Side-chain preferences at an antibody interface with an acetyl-CoA dehydrogenase-like domain

The target is an acetyl-CoA dehydrogenase-like C-terminal domain-containing protein from Gammaproteobacteria, and the sequence used here may be one domain of it. The site is mostly helical, with many acidic side chains set among small, polar and a few basic residues.

Target sequence: MFADEIRHFTANASAELGEFTQPLNAAVDTLDELTAWLLDRAQGNPNEIGAASVEYLQVFGYTAYAYMWALMAKAAIGKATEDDFYAGKLGTARFYFARLLPRIHSLSASVKAGSESLYELDVAHF

Starting antibody Fv: VH: QVQLVQSGAEVKKPGASVKVSCKASGYNFRVAYIHWVRQAPGQGLEWMGYIYPKDDLMKYNEKFKGKATMTSDTSASTAYMELSSLRSDDTAVYYCARKRTGYLYLAYWGQGTTVTVSS VL: DIVMTQSPSTLSASVGDRVTITCKASQSVYDYFAWYQQKPGKAPKLLISDASTLQSGVPSRFSGSGSGTEFTLTISSLQPDDFATYFCQQVLAFPQTFGQGTKLEIK

Modelled complex:
């Protein structure tokens, strides 16, 4: 599974990549918990998978992109002071991790809400 | 809710081994990291490493490689840390700890296991 | 390894005092930083995550600030329950490292 690859990457990455690998590790941690949670719920009620599938796929997508940006950062970090292309890649990676990746927190809450609470959450906001 | 319950205090002679257990409850043990932290008498906290049970993936602080071996038993929801070739400076309280899923900080701690190494 | 240095090592104060504990990192840790409280014979308790985010159940008199290399824990009005040892921690890089601790004692 792709998550296992990410965990091995974060466990073995150099310290200079910590600003990327630490939040990436947290993201894959969330993805694995959601996967285990959904598989457990599917045994009891298959409708829970359908209700949560969009948000789950979004958490997966954000995590996969975080991994791609962490790999880019690894390639760029030793070259950025000498080459504007790599400095730009690091800047984009930092933006992704600071602004976009945090969206998984609300998405993961939505996955766990399941089919039973979606209506109630909408009502509470009005 | 989340609980980490550690094995009781141990008194050992130099050269022996000890295995500390950390039984977890209230969460999915398989997909959560267990960290180990030690505290020598009157000293600060030292991070020893973690184990991720699903993959049997370990990360050790280099200071404790060869001294500490972390394992887990998913069927028992229990993490273990074995200390080998004990010396008097291994005398410490050993904690297991867990972060909240998706966060980086140790929010849940076991009560600690005191290991005393004396002749 | 990223070295975390706390000051002061020991702080004497009275109930009602405002106290400040400082932690410096040997290199930037951004906001991948936490404060813990530990009472004698007990496990550490997470107080503040991400440099400034107060944990649930922690009194509002505790606050954290800082980023990069310098961080501050402030207790605005000490209570008897606050006399303990405080540790900072960075989680940016492995090995994760703690400060040496600051013991807050009754004056």
């Amino acid at each position: 599974m792709f998550a296992d690859e990410i965990r091995h990457f974060t466990a073995n990455a150099s310290a200079e990549l910590g600003e990327f690998t630490q939040p990436l590790n947290a993201a894959v941690d969330t993805l694995d918990e959601l996967t285990a949670w959904l598989l457990d719920r599917a045994q009891g009620n298959p409708n829970e998978i359908g209700a949560a599938s969009v948000e789950y796929l979004q958490v997966f997508g954000y995590t996969a992109y975080a991994y791609m940006w962490a790999l880019m950062a690894k390639a760029a970090i030793g070259k950025a002071t000498e080459d504007d292309f790599y400095a730009g890649k690091l800047g984009t990676a930092r933006f992704y991790f600071a602004r976009l990746l945090p969206r998984i927190h609300s998405l993961s809450a939505s996955v766990k809400a399941g089919s039973e609470s979606l209506y109630e959450l909408d009502v509470a906001h009005f | 809710q989340v609980q980490l319950v550690q094995s009781g205090a141990e008194v050992k002679k130099p050269g022996a081994s000890v295995k500390v257990s950390c039984k977890a409850s209230g969460y999915n043990f398989r997909v959560a990291y267990i960290h180990w932290v030690r505290q020598a008498p009157g000293q600060g906290l030292e991070w020893m490493g973690y184990i991720y049970p699903k993959d049997d993936l370990m990360k050790y602080n280099e200071k404790f490689k060869g001294k500490a071996t972390m394992t887990s038993d998913t069927s028992a929801s229990t993490a273990y840390m074995e200390l080998s070739s004990l010396r008097s400076d291994d005398t410490a309280v050993y904690y297991c700890a867990r972060k909240r899923t998706g966060y980086l900080y140790l929010a849940y701690w076991g009560q600690g296991t005191t290991v005393t190494v004396s002749s | 390894d990223i070295v975390m240095t706390q000051s002061p090592s020991t702080l004497s104060a009275s109930v009602g005092d405002r106290v400040t504990i400082t932690c410096k990192a040997s290199q930037s840790v951004y906001d991948y930083f936490a404060w813990y409280q530990q009472k004698p014979g007990k496990a550490p308790k997470l107080l503040i995550s991400d440099a400034s985010t107060l944990q649930s159940g922690v009194p509002s008199r505790f606050s954290g600030s800082g980023s990069g290399t310098e961080f501050t824990l402030t207790i605005s009005s000490l209570q008897p329950d606050d006399f303990a040892t405080y540790f900072c921690q960075q989680v940016l890089a492995f090995p994760q490292t703690f400060g040496q601790g600051t013991k807050l004692e009754i004056k």

Binder residues are marked HC or LC for the heavy or light chain, and unmarked residues belong to the target. Numbering runs sequentially along each chain. Every structure and every effect on binding described here is computed rather than measured. Each mutant is compared with the parent sequence, meaning the best design so far.

The first mutant is HC T101Y in CDR-H3, where the threonine rests against D29 and E33. The swap is predicted to be damaging. The model cannot place this mutant with confidence, so its contacts are unknown, but a large ring may not fit where a short polar side chain meets the acidic helix.

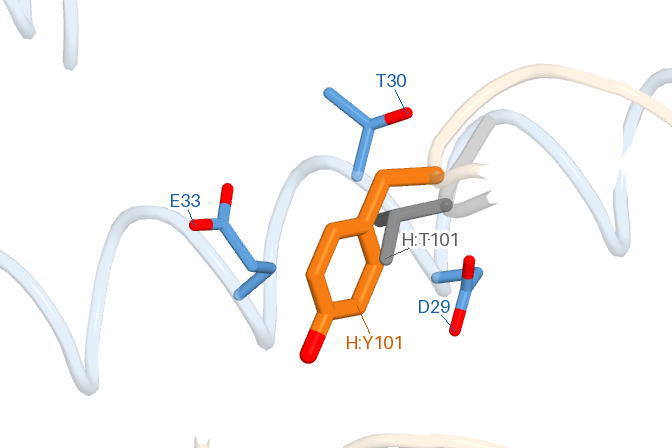
HC T101Y beside target D29, T30 and E33, with the old side chain gray, the new one orange and target residues blue. The close-ups each come from a single predicted structure, whose polar contacts are dashed; only those that persist from model to model count as bonds in the text.

LC Y32N replaces a CDR-L1 tyrosine that lies against E19 and P23. By the model, this mutant is much less likely to bind. No reliable arrangement of the complex emerges. Asparagine lacks the broad ring face that can cover a proline and the carbon stem of a glutamate, which plausibly explains the loss.

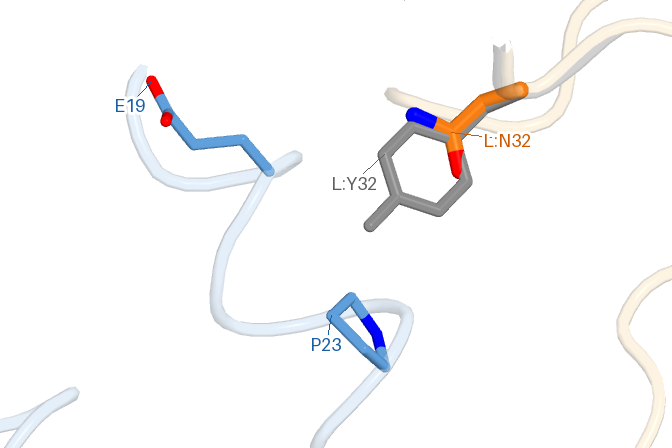
LC Y32N overlaid on the parent pose, with target E19 and P23.

In CDR-H3, HC L104V shortens a leucine that contacts Q22. The mutant is less likely to bind, by the model, and its position on the target is uncertain. Valine branches closer to the backbone and may fail to reach the glutamine.

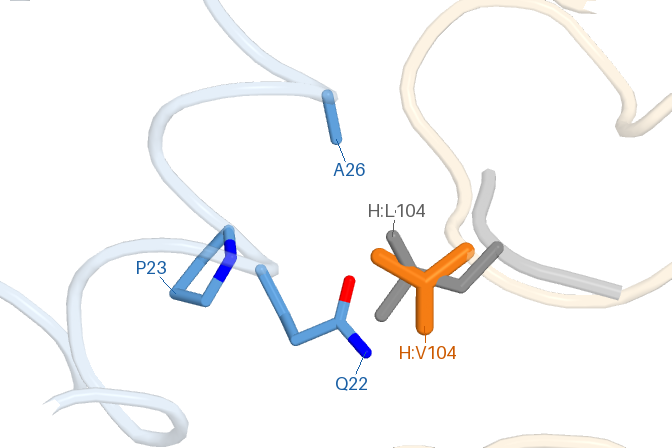
HC L104V with target Q22, P23 and A26.

LC L92F alters a CDR-L3 leucine that sits against G18 and hydrogen-bonds through its backbone to Q22. This swap is predicted to be damaging, and it yields no dependable structure. A glycine lets a partner approach a helix closely, and a rigid phenyl ring may suit that shallow spot less well than leucine.

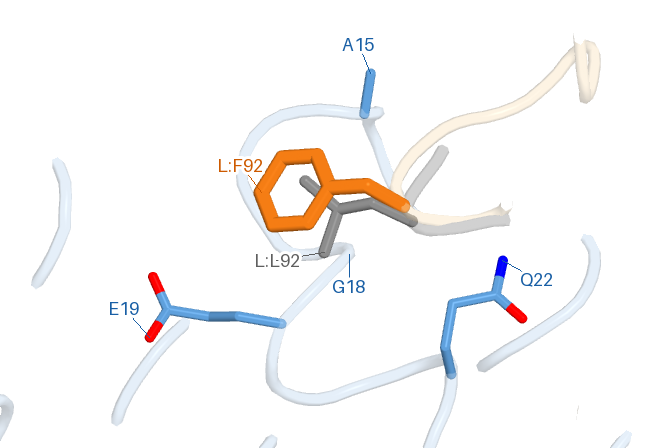
LC L92F overlaid on the parent pose, near target A15, G18, E19 and Q22.

HC L57W puts tryptophan in CDR-H2, in place of a leucine that touches R7 and H8. The change is predicted to be severely damaging. The model settles on no trustworthy placement, perhaps because the indole is too large for the space beside these residues.

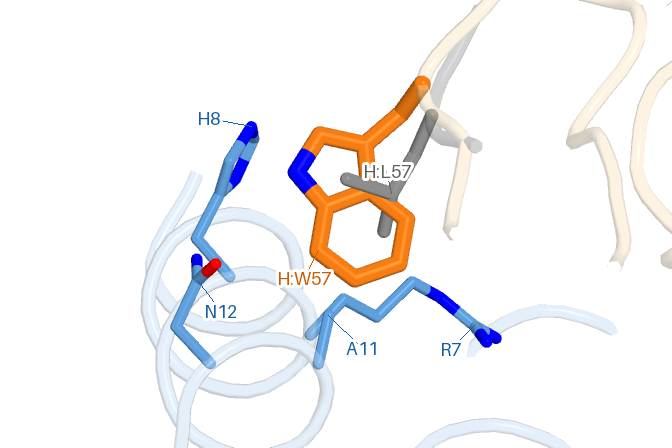
HC L57W superimposed on the parent pose, with target R7, H8, A11 and N12.

HC L57F exchanges the same leucine, alongside R7 and H8, for phenylalanine. By the model, binding becomes far less likely. The new contacts cannot be assigned, but since both side chains are nonpolar, hydrophobicity alone appears insufficient here.

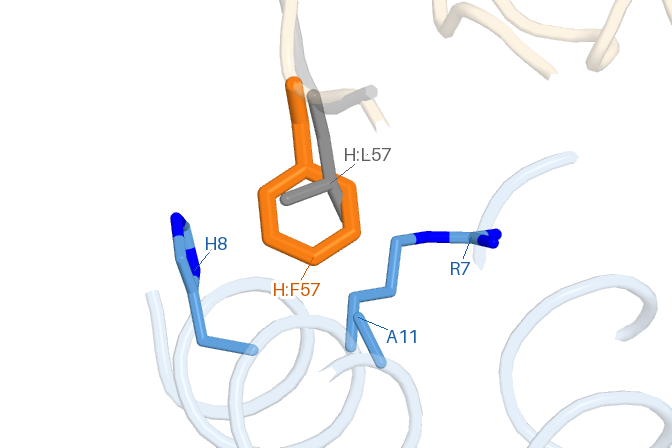
HC L57F superimposed on the parent pose, with target R7, H8 and A11.

With HC L57N, the leucine contacting R7 and H8 becomes a polar residue of roughly similar shape. The swap is predicted to be strongly damaging, and the complex is poorly defined. Excess bulk cannot be the cause this time, which suggests that the position needs nonpolar surface as well as a suitable shape.

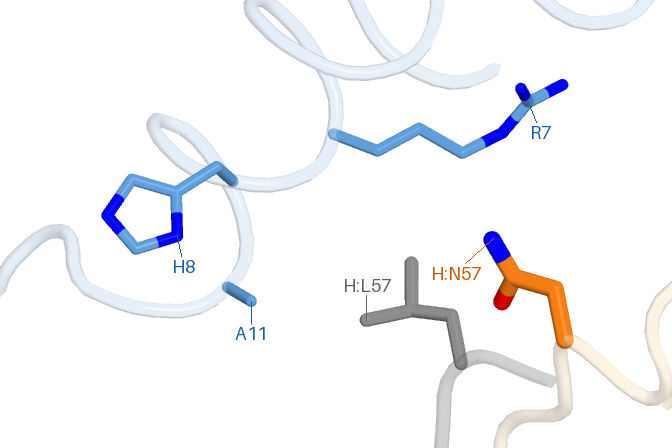
HC L57N beside target R7, H8 and A11.

HC L57Y offers R7 and H8 a hydroxyl-bearing ring instead of the leucine. This mutant is less likely to bind, by the model, though the penalty is smaller than for the other replacements. Without a reliable structure, that difference is unexplained. Taken together, the swaps suggest a preference for a medium-sized aliphatic side chain.

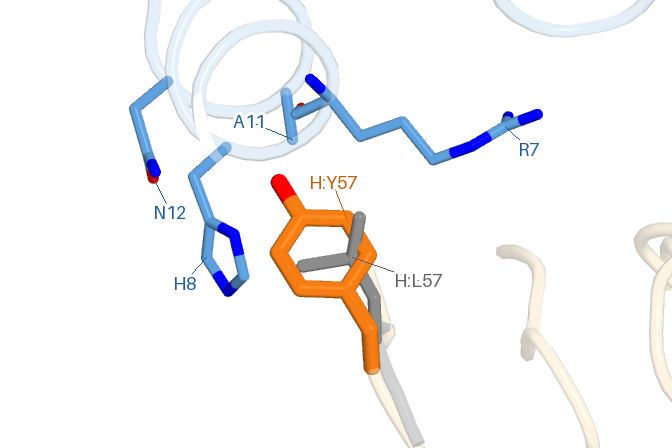
HC L57Y laid onto the parent pose, with target R7, H8, A11 and N12.

HC Y52R replaces a CDR-H2 tyrosine that leans on R7 and hydrogen-bonds to both R7 and D32. It is predicted to be very damaging, and no convincing bound arrangement results. Arginine might seem suited to an acidic site, but here it probably brings a positive charge next to R7 while giving up the ring. The starting design remains the parent sequence.

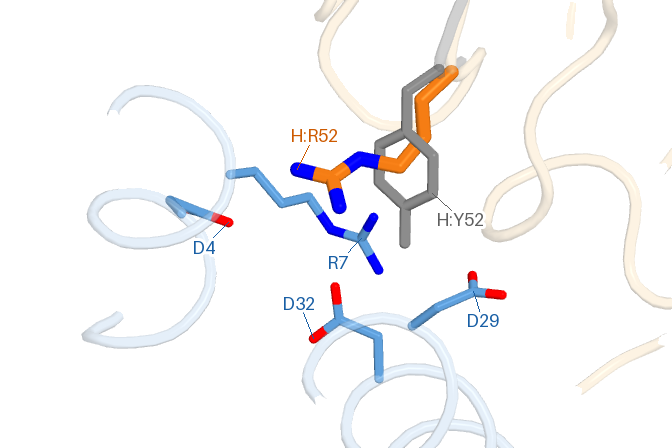
HC Y52R laid onto the parent pose, among target D4, R7, D29 and D32.

LC Y32F removes only the hydroxyl from the tyrosine that covers E19 and P23. The swap is predicted to be advantageous and enters the parent sequence. Phenylalanine keeps both contacts, although LC A93 no longer touches A15. Read alongside the asparagine mutant, this suggests that the ring is the useful part and that the hydroxyl may cost something to bury.

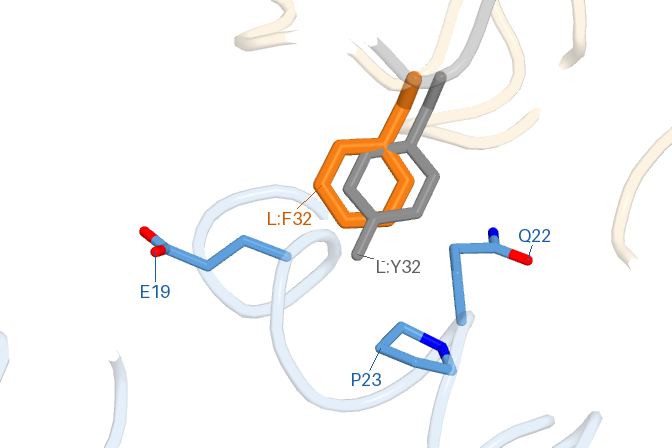
LC Y32F with target E19, Q22 and P23.

On this background, HC V31H changes a CDR-H1 valine that contacts D32. By the model, the mutant is less likely to bind, and it is set aside. Histidine only grazes D32. Elsewhere, the salt bridge from HC K99 to D29 disappears, as do the hydrogen bonds from HC T101 to E33 and from the LC L92 backbone to Q22. The cost may therefore come from a shift across the wider interface.

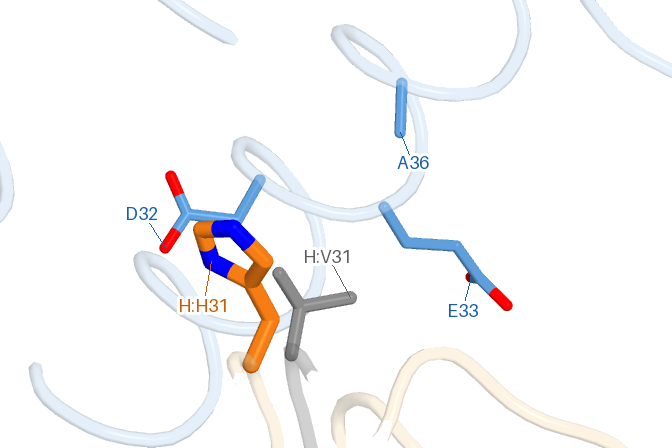
HC V31H near target D32, E33 and A36.

LC Y30G removes a CDR-L1 side chain that both lies against E19 and hydrogen-bonds to it. The mutant is more likely to bind, by the model, and becomes the parent sequence, with LC Y32F retained. Glycine makes no lasting contact with the target, so the contacts do not explain the gain. One possibility is that the loop settles more easily without the tyrosine.

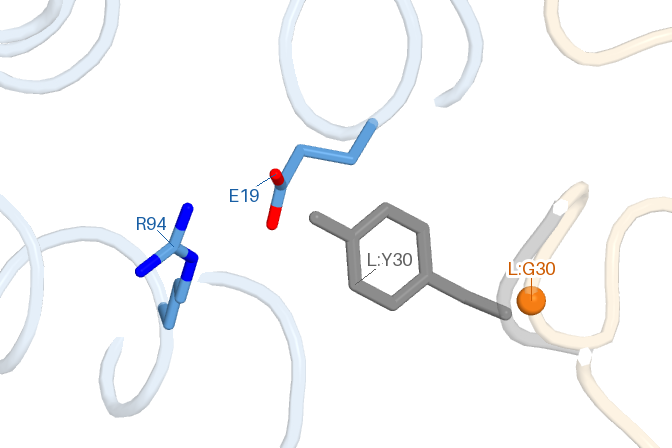
LC Y30G with target E19 and R94.

HC V31L lengthens the valine that touches D32 while keeping it aliphatic. This change is predicted to be advantageous and is carried forward. Leucine merely brushes D32 and A36, and HC Y33 loses its contact with D29, so there is no evident structural cause. The contrast with histidine may reflect a preference for aliphatic character at this edge of the site.

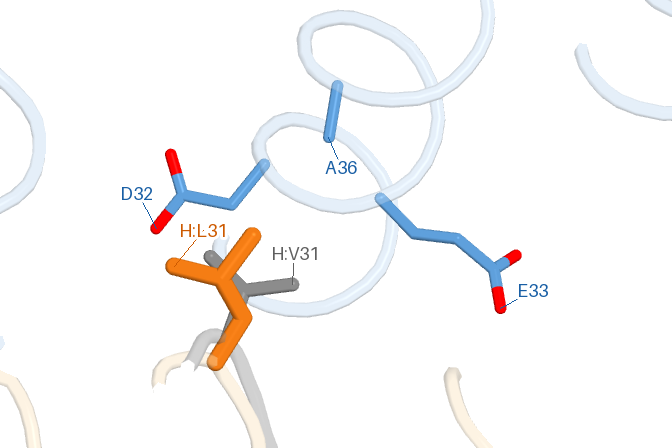
HC V31L near target D32, E33 and A36.

LC L92Q replaces a leucine that now rests on G18 and E19, with its backbone still bonded to Q22. The swap is predicted to be highly damaging and is not kept. Glutamine contacts E19 and forms hydrogen bonds with it, including one between the backbones. HC Y33 regains D29, HC L57 touches H8, and HC K59 bonds to the backbone of A13. However, HC K99 loses its salt bridge to D29, HC T101 its hydrogen bond to E33, and LC F32 its contact with Q22. The binder seems to shift, trading valuable interactions for less useful ones.

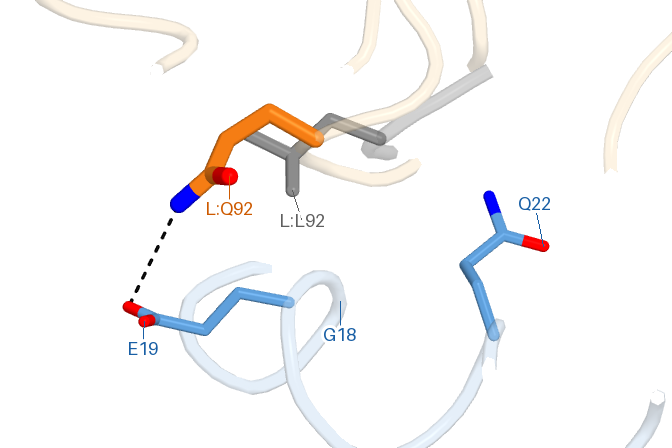
LC L92Q with target G18, E19 and Q22.

The best design overall is HC V31L + LC Y30G + LC Y32F. By the model, it is far more likely to bind than the starting design, and its interface is predicted with confidence.

Its sequence: VH: QVQLVQSGAEVKKPGASVKVSCKASGYNFRLAYIHWVRQAPGQGLEWMGYIYPKDDLMKYNEKFKGKATMTSDTSASTAYMELSSLRSDDTAVYYCARKRTGYLYLAYWGQGTTVTVSS VL: DIVMTQSPSTLSASVGDRVTITCKASQSVGDFFAWYQQKPGKAPKLLISDASTLQSGVPSRFSGSGSGTEFTLTISSLQPDDFATYFCQQVLAFPQTFGQGTKLEIK

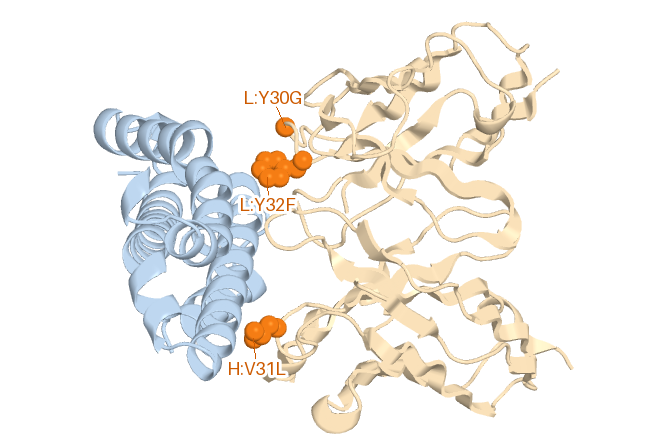
The whole final complex, with the target pale blue, the binder pale orange and side chains that differ from the start as orange spheres.

The predictions favor a binder that combines polar anchors with closely fitted nonpolar side chains. Around R7, the tyrosines HC Y33 and HC Y52 supply hydrogen bonds, and HC L57 supplies aliphatic packing. The acidic D29 and E33 are met by the positive HC K99 and the small hydroxyl-bearing HC T101. The stretch from G18 to P23 favors leucines at LC 92 and HC 104 and a plain aromatic ring at LC 32, while the LC CDR-L3 backbone hydrogen-bonds to Q22. At the margins, glycine at LC 30 and leucine at HC 31 are preferred despite little direct contact.

The predictions disfavor aromatic replacements at HC 57, HC 101 and LC 92, amides in place of the packing residues at HC 57, LC 32 and LC 92, a shorter side chain at HC 104, arginine at HC 52 and histidine at HC 31. They also argue against gaining new hydrogen bonds at the expense of the links to D29 and E33.